User: The target is a BACK domain-containing protein from Panagrolaimus, and the binder is a 72-residue minibinder built from three helices. What chemical problem does this site pose? The sequences are below.
Target sequence: MDNVMALVDLGEYYEVQLLKDKCDEFLTQNSTKIENVLKVYESLKVYSLENAMKKVMEFVAKNTVDILKSDEFLSAKKETIFDIAKMKNLTAKQEEVFEAICKWSEHNCPEDIPNKNEFLKNQLTDIIPLIDFSVMDFNFLNNFVGN
Starting binder sequence: SDDDDERRLLRRLAFAFLLLGDEMKDYFQRNLDELDDDDDDDEDDDERRRRRENLRRLIEIYDRFERRRERR

Backbone model:
């Protein structure tokens, strides 16, 4: 019995490494898509699949606007939203990032919560500082003064 | 259209002001301070000036937003 349990433990460790290598190979060879890239990202982060992760991050950087508009973005975990907001090579305007993050917060606010504003504040407090407001197009601010 | 995009951005800004309050002003001020402390001569001076102007306008808009709320 004790020898059998030791073999099971070794088998699980070895199977995990083989599975990681197969997943890394599969994800490296197959194209990622807008509709699944963030779920792939979240899985890769758990399993530390370095080669596939690099490719996924390149895809996010090249396709940022489409990802921000996707249902996949709305369903992403807060940690994923945080990580995207931290990226330095996004190909979307910061206005678009800001809009998407606000939509994400509203989409993930439970309907049955009594203090929605406190929930939204807690969701956004550590993400909003990652947005670079200094580069936004402020034409509307020039018009705001007269009104 | 452009008007719809501007109105949407303004609503999102007001949304952030309502939720985060003075923390928004603190974020704008910290970014402004970082631009003043950043002594990178290679960076475009016109872009740095525009960024500083944008942040000062945002702080002014926040202060106007807070004054209107206090009157109520």
């Amino acid at each position: 019995m004790d020898n059998v349990m030791a073999l099971v433990d070794l088998g699980e460790y070895y199977e995990v490494q083989l599975l990681k290598d197969k997943c890394d190979e599969f994800l490296t060879q197959n194209s990622t898509k807008i509709e699944n890239v963030l779920k792939v990202y979240e899985s890769l982060k758990v399993y530390s699949l370095e080669n596939a992760m690099k490719k996924v991050m390149e895809f996010v950087a090249k396709n940022t606007v489409d990802i921000l508009k996707s249902d996949e973005f709305l369903s992403a975990k807060k940690e994923t939203i945080f990580d995207i907001a931290k990226m330095k090579n996004l190909t979307a305007k910061q206005e678009e990032v800001f809009e998407a993050i606000c939509k994400w917060s509203e989409h993930n606010c439970p309907e049955d919560i009594p203090n929605k504003n406190e929930f939204l504040k807690n969701q956004l407090t550590d993400i909003i500082p990652l947005i670079d407001f200094s580069v936004m197009d402020f034409n509307f601010l020039n018009n705001f003064v007269g009104n | 259209s452009d008007d719809d995009d501007e109105r949407r951005l303004l609503r999102r800004l007001a949304f952030a002001f309502l939720l985060l309050g003075d923390e928004m002003k603190d974020y704008f001020q910290r970014n402004l301070d970082e631009l003043d402390d950043d002594d990178d001569d290679d960076e475009d001076d016109d872009e740095r000036r525009r960024r500083r102007e944008n942040l000062r306008r945002l702080i002014e808009i926040y202060d106007r937003f807070e004054r209107r709320r206090e009157r109520r």

Model: It asks for two kinds of chemistry at once. The target offers greasy surface, including F98, L120, L124, I128, F133, F138 and F140, but charged residues sit among it: E95, E99, E106 and D132 are acidic, and K121 is basic. A binder must bury apolar side chains without leaving charges badly matched. In the starting model, binder helix 1 covers much of the greasy surface, helix 2 adds M24, Y27 and F28, and helix 3 reaches the loop around target S134 and F138. All structures and binding outcomes discussed here come from computation; none is a laboratory measurement.

User: Take R8Q/L20F, both on helix 1. Is this candidate bad news for the binder's binding?

Model: No, it's predicted to be good news: the candidate binds better than the starting design, and both edits carry forward. Binder L20 packs on target T125 and I128; F20 reaches K121 and L124 as well. R8 packs on target E99, and Q8 keeps that contact while adding a hydrogen bond. A likely reason is that the larger aromatic ring covers more apolar surface, though the two edits are not tested apart.

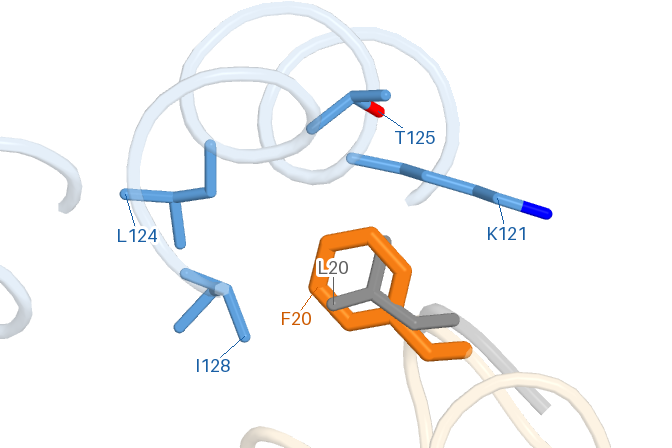
L20F on the binder, with the old side chain in gray, the new one in orange and target residues K121, L124, T125 and I128 in blue. In every panel, a dashed line is a polar contact in that particular model; only those that persist from model to model count as bonds in the text.

User: Now E6G/R57N, at the start of helix 1 and on helix 3. What does that do to the binder's affinity for the target?

Model: Nothing meaningful; predicted affinity holds steady, and the working design stays as it was. Binder E6 packs on target F140, whereas G6 has no side chain to do so and hardly meets it. R57 hydrogen-bonds to target N142 and to the backbone of F138; N57 bonds to N139 instead. One polar partner replacing another may help explain the level result.

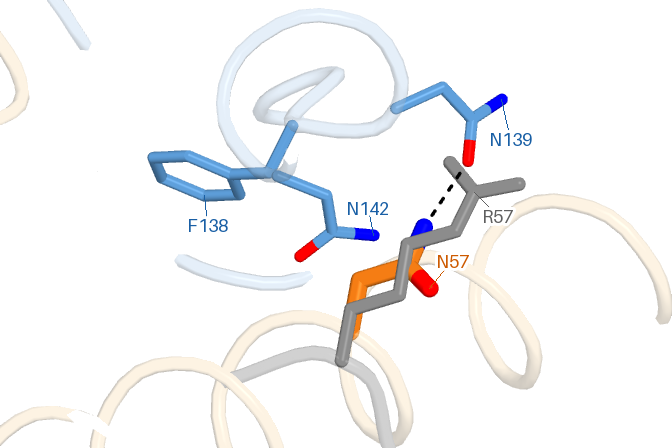
R57N on the binder, beside target residues F138, N139 and N142.

User: Following A16N/E23K, on helices 1 and 2, how does the binder compare with the working design?

Model: It is predicted to bind worse, so neither edit is kept. Binder A16 packs on target F98, but N16 makes only slight contact there. E23 forms a salt bridge with target K121; K23 puts a second positive charge near it. Repulsion in place of attraction is a plausible cause, but A16N could contribute too.

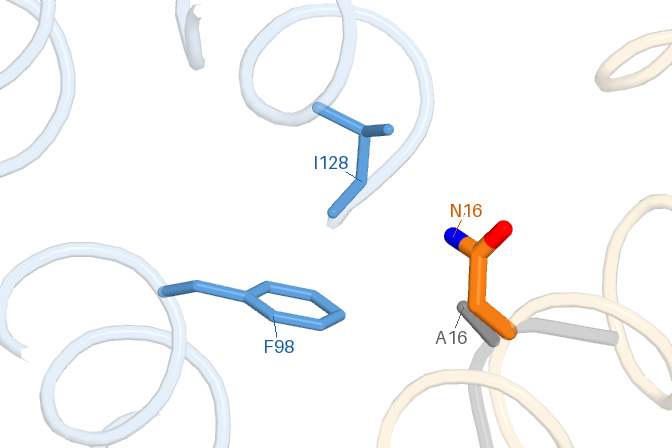
A16N on the binder, beside target residues F98 and I128.

User: Relative to the working design, would F15Y/R51L be expected to raise or lower binding? F15 is on helix 1 and R51 on helix 3.

Model: Lower it, and by a large margin in the prediction. The edits are dropped. Binder Y15 still packs on target C102 and L120 and gains a hydrogen bond to S105, but loses L124. L51 packs on target S134 and V135, without R51's salt bridge to D132 or its hydrogen bond to S134. Tyrosine's added polarity may suit the greasy part of this pocket poorly, though the pair leaves the blame unassigned.

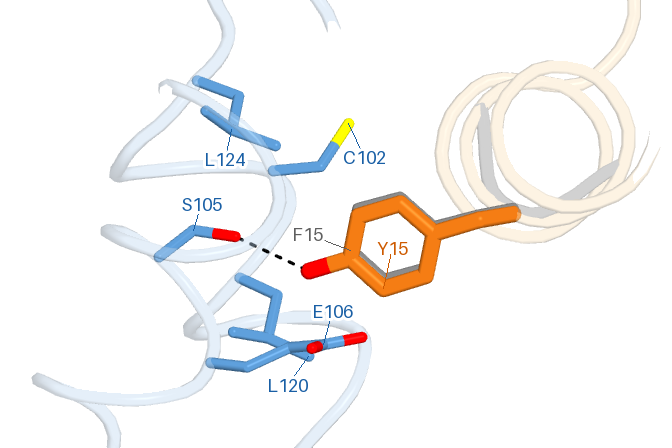
F15Y on the binder, beside target residues C102, S105, E106, L120 and L124.

User: Up, down or flat: how does L13Y/N54P affect binding? That is helix 1 and helix 3 again.

Model: Down, far down in the prediction, and the working design stands. Binder L13 packs on target F98 and F133; Y13 keeps both and adds M136 and L141. N54 hydrogen-bonds to the target backbone at S134 and M136, and P54 loses those bonds while still packing on S134 and F138. Proline also lacks the backbone N-H that helices use, so N54P is a reasonable suspect, not a proven one.

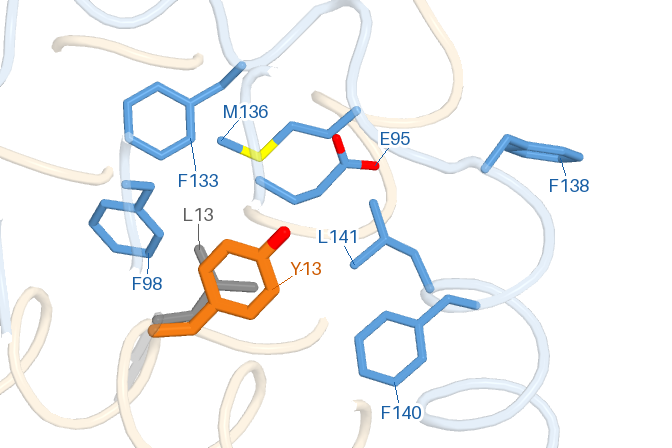
L13Y on the binder, beside target residues E95, F98, F133, M136, F138, F140 and L141.

User: Is R51K/I61V, both on helix 3, bad news for binding?

Model: Neither bad nor good; the prediction is about level, and the working design is unchanged. Binder K51 still packs on target S134 but shows neither the salt bridge to D132 nor the hydrogen bond that R51 makes. V61 keeps I61's packing on target L141. Lysine preserves the positive charge near D132, which may be enough here, so losing the modelled salt bridge need not be costly by itself.

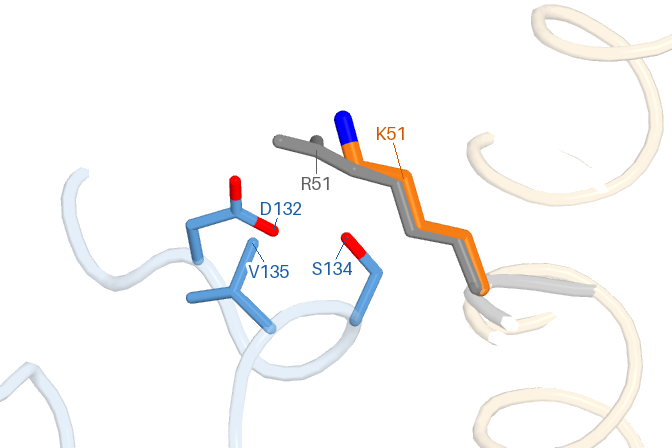
R51K on the binder, beside target residues D132, S134 and V135.

User: What does E6V/E60P do to predicted affinity? E6 is on helix 1 and E60 on helix 3.

Model: It lowers it greatly, according to the prediction, and both edits are set aside. Binder V6 packs on target F140 just as E6 does. E60 packs on target V145, while P60 has no lasting contact. Since the V6 contact survives, the likelier problem is proline disturbing helix 3, but this candidate alone cannot settle that.

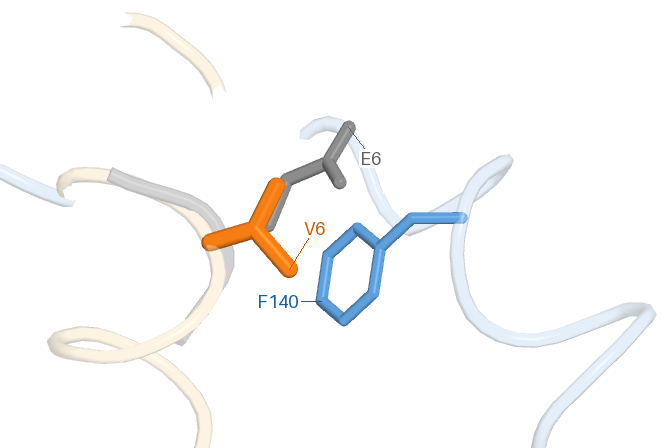
E6V on the binder, beside target residue F140.

User: With E47F/R50Q, both on helix 3, how does the binder compare with the working design?

Model: It is predicted to bind comparably, so nothing carries forward. Binder E47 and R50 each lie only near target V135. F47 packs on that valine, and Q50 settles on nothing. The added apolar contact is small, and probably too peripheral to matter much.

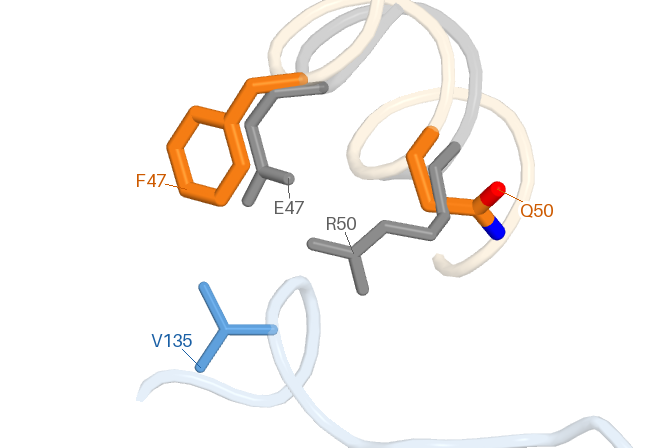
E47F and R50Q on the binder, beside target residue V135.

User: Would E6A/L55F be expected to raise or lower binding? That returns to position 6 and adds a helix 3 position.

Model: Raise it: the prediction is better than the working design, and both edits join R8Q and L20F. The direct contacts barely change: binder A6 still packs on target F140, and F55 on S134, as L55 does. Nearby, L9 gains target M136, R57 gains L141 and I61 gains F138, while L10 loses L141. These shifts offer only a partial explanation, and neither edit can claim the gain alone.

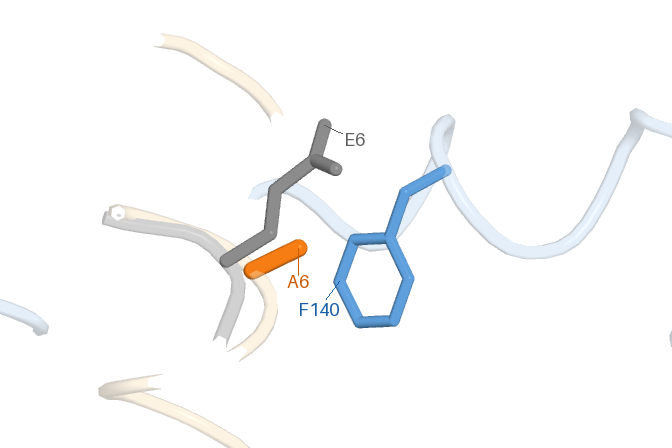
E6A on the binder, beside target residue F140.

User: Up, down or flat for F20S/R57L, on helices 1 and 3?

Model: Down, by a large predicted margin, so the working design keeps F20 and R57. Binder F20 packs on target K121, L124, T125 and I128; R57 packs on F138 and L141 and hydrogen-bonds to N142. The model does not place the new complex reliably, so S20 and L57 have no contacts worth reading. Serine is small and polar, a poor substitute for an aromatic ring on apolar surface, but L57 may share the damage.

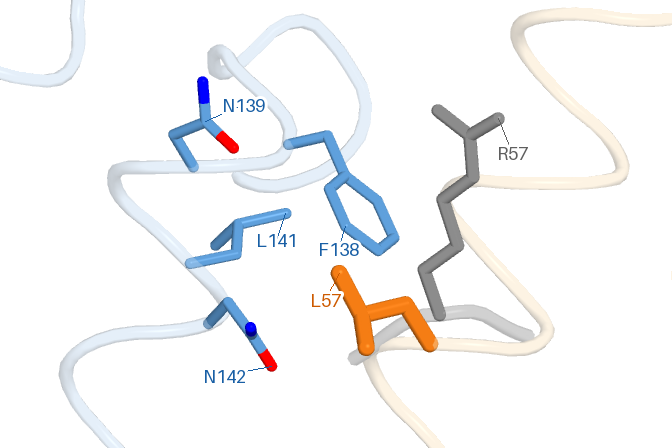
R57L on the binder, beside target residues F138, N139, L141 and N142.

User: Is F15R/R57H bad news? Both positions have come up before.

Model: Yes, predicted bad news: binding is worse, and neither edit is retained. Binder F15 packs on target C102, E106, L120 and L124; R15 gives all that up for a hydrogen bond to N117. H57 keeps R57's packing on target F138 and L141 but not the bond to N142. A charged side chain is probably a weak replacement for F15's apolar burial, with some doubt because position 57 changes too.

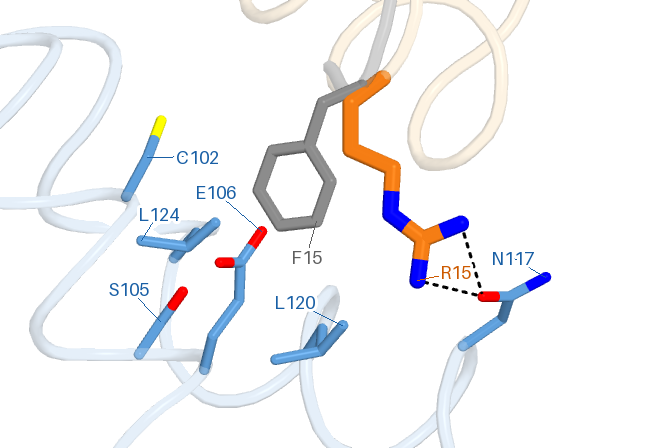
F15R on the binder, beside target residues C102, S105, E106, N117, L120 and L124.

User: What does Q8N/R64L do to affinity, on helix 1 and near the end of helix 3?

Model: Nothing meaningful is predicted, and the working design remains. Binder Q8 packs on and hydrogen-bonds to target E99; the shorter N8 only grazes it. Neither R64 nor L64 holds a target contact. The Q8 bond may therefore be helpful without being essential.

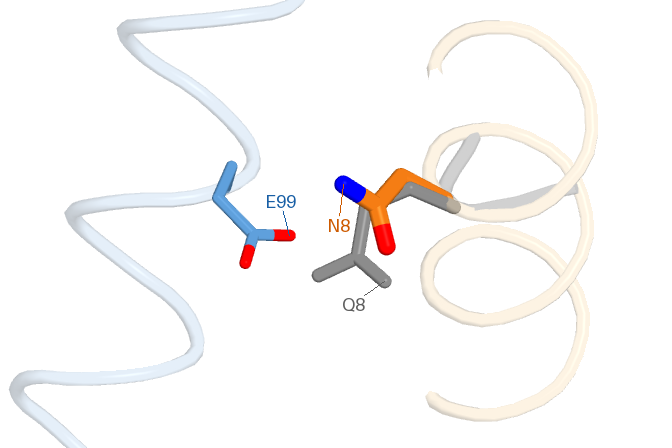
Q8N on the binder, beside target residue E99.

User: Following L9H/R50F, on helices 1 and 3, how does the candidate compare?

Model: It is predicted to bind far worse, and the edits are rejected. Binder L9 packs on target E95, F98, M136 and F138. H9 keeps E95 and meets F140, but loses the other three. F50 gains packing on target V135. Histidine is more polar than leucine, which may explain its poor fit among these apolar residues, although R50F is not cleared.

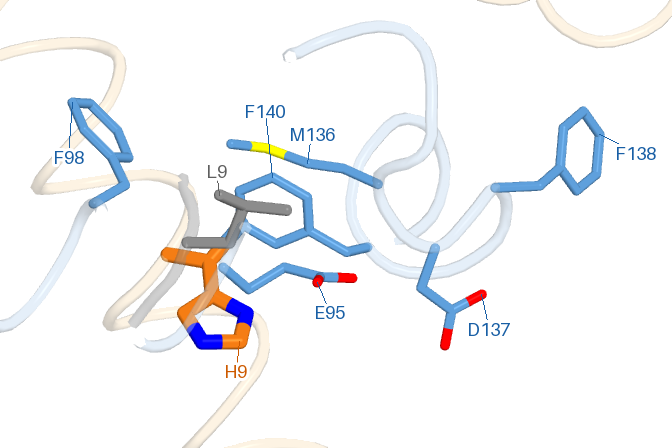
L9H on the binder, beside target residues E95, F98, M136, D137, F138 and F140.

User: Would L13K/R51L raise or lower binding relative to the working design?

Model: Lower it, with a large predicted loss, so L13 and R51 stay. Binder L13 packs on target F98 and F133, while R51 pairs with D132 and hydrogen-bonds to S134. The new complex has no dependable modelled placement, so its contacts explain nothing. Putting lysine's charge against two phenylalanines is a likely fault, but R51L is there as well.

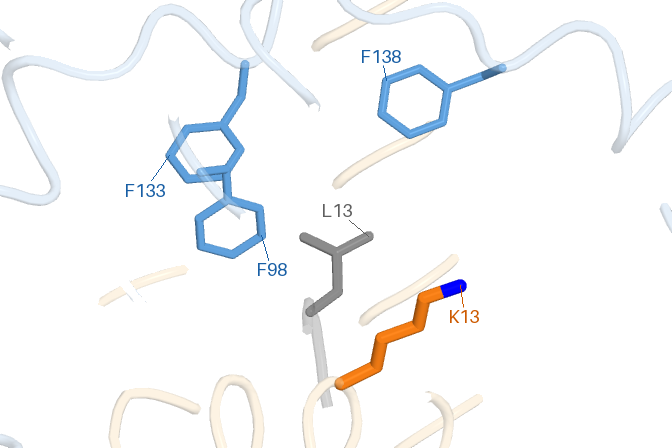
L13K on the binder, laid onto the earlier design's pose, beside target residues F98, F133 and F138.

User: Up, down or flat for A6V/R12Y, both on helix 1?

Model: Flat, in the prediction, and the working design does not change. Binder V6 keeps the packing on target F140. R12 packs on target F98, E99 and C102 and forms salt bridges with E99 and E106; Y12 loses the salt bridges but keeps the packing and adds K103. Aromatic contact may offset the lost charge pairing. V6 being tolerated here also strengthens the suspicion against E60P earlier.

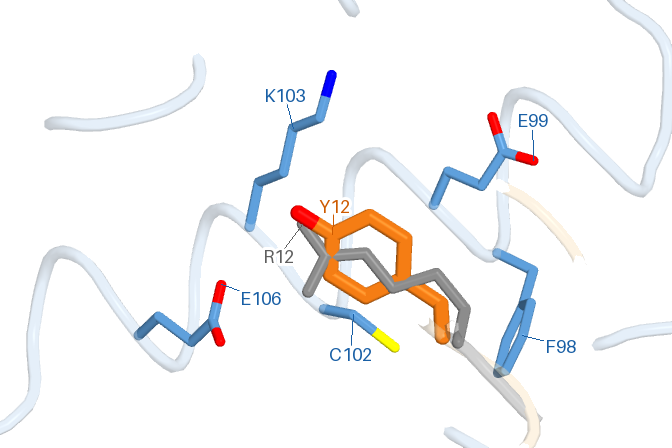
R12Y on the binder, beside target residues F98, E99, C102, K103 and E106.

User: Is R50A/E60R, on helix 3, bad news for binding?

Model: No, neither bad nor good by prediction; the working design holds. Binder R50 only skirts target S134, V135 and M136, and A50 touches nothing steadily. Position 60 has no lasting target contact before or after. Little interface is at stake at either position, which probably explains the result, even though R57 loses its bond to target N142.

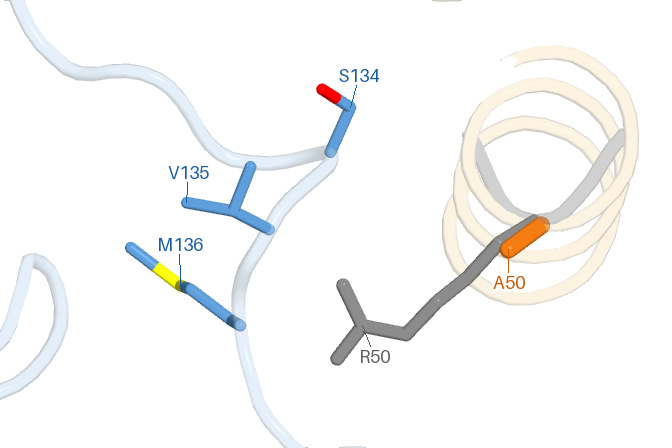
R50A on the binder, beside target residues S134, V135 and M136.

User: And R12Y/L19V, both on helix 1: what happens to affinity?

Model: Nothing meaningful; it is predicted to hold steady, and neither edit is adopted. Binder Y12 again trades the salt bridges for packing that includes target K103. V19 keeps L19's packing on target L120 and K121 but loses N117. Valine is smaller yet still apolar, which may be why the change is tolerated.

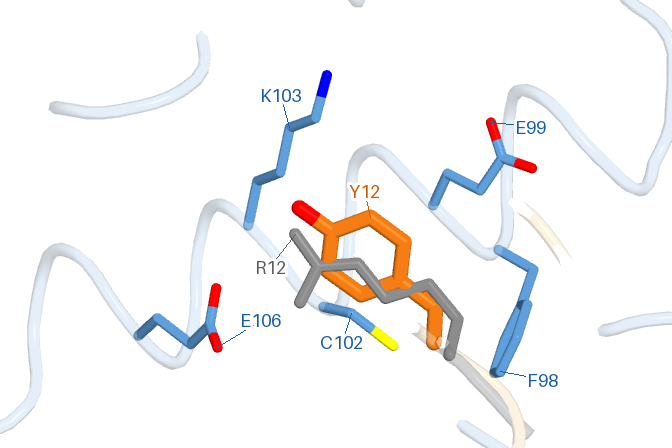
R12Y on the binder, beside target residues F98, E99, C102, K103 and E106.

User: Which design stands at the end, and what does this target want from a binder?

Model: The best predicted design is the start plus R8Q, L20F, E6A and L55F.
Final binder sequence: SDDDDARQLLRRLAFAFLLFGDEMKDYFQRNLDELDDDDDDDEDDDERRRRRENFRRLIEIYDRFERRRERR

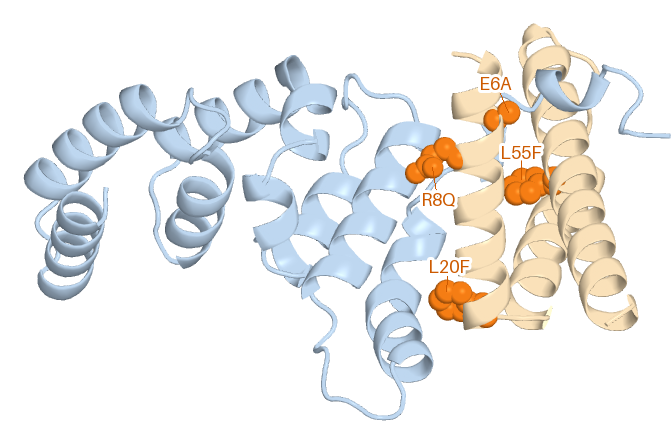
The whole final complex, with the target in pale blue, the binder in pale orange and the side chains that differ from the start as orange spheres.

The predictions favor an apolar helix 1: leucine at 9 and 13, and phenylalanine at 15 and 20, against the target's greasy surface. Polar or charged replacements there all fall in losing pairs, so the pattern is suggestive, not isolated. Position 19 accepts leucine or valine. Position 6 needs no charge, and alanine appears in a winning pair.

Around the rim, E23 suits target K121, and reversing its charge looks risky. Position 12 can be arginine or tyrosine, and position 8 tolerates glutamine or asparagine. On helix 3, arginine or lysine at 51 is favored over leucine, which appears only in losing pairs. N54 supplies hydrogen bonds worth keeping. R57 offers both packing and polar contact, but asparagine is tolerated, so no single bond there looks essential. Phenylalanine at 55 belongs to a winning pair, though its contacts do not show why.

Above all, avoid proline within helix 3, and do not expect much from edits at positions 47, 50 or 64, where contact is sparse. Whether any of these designs truly binds remains unknown.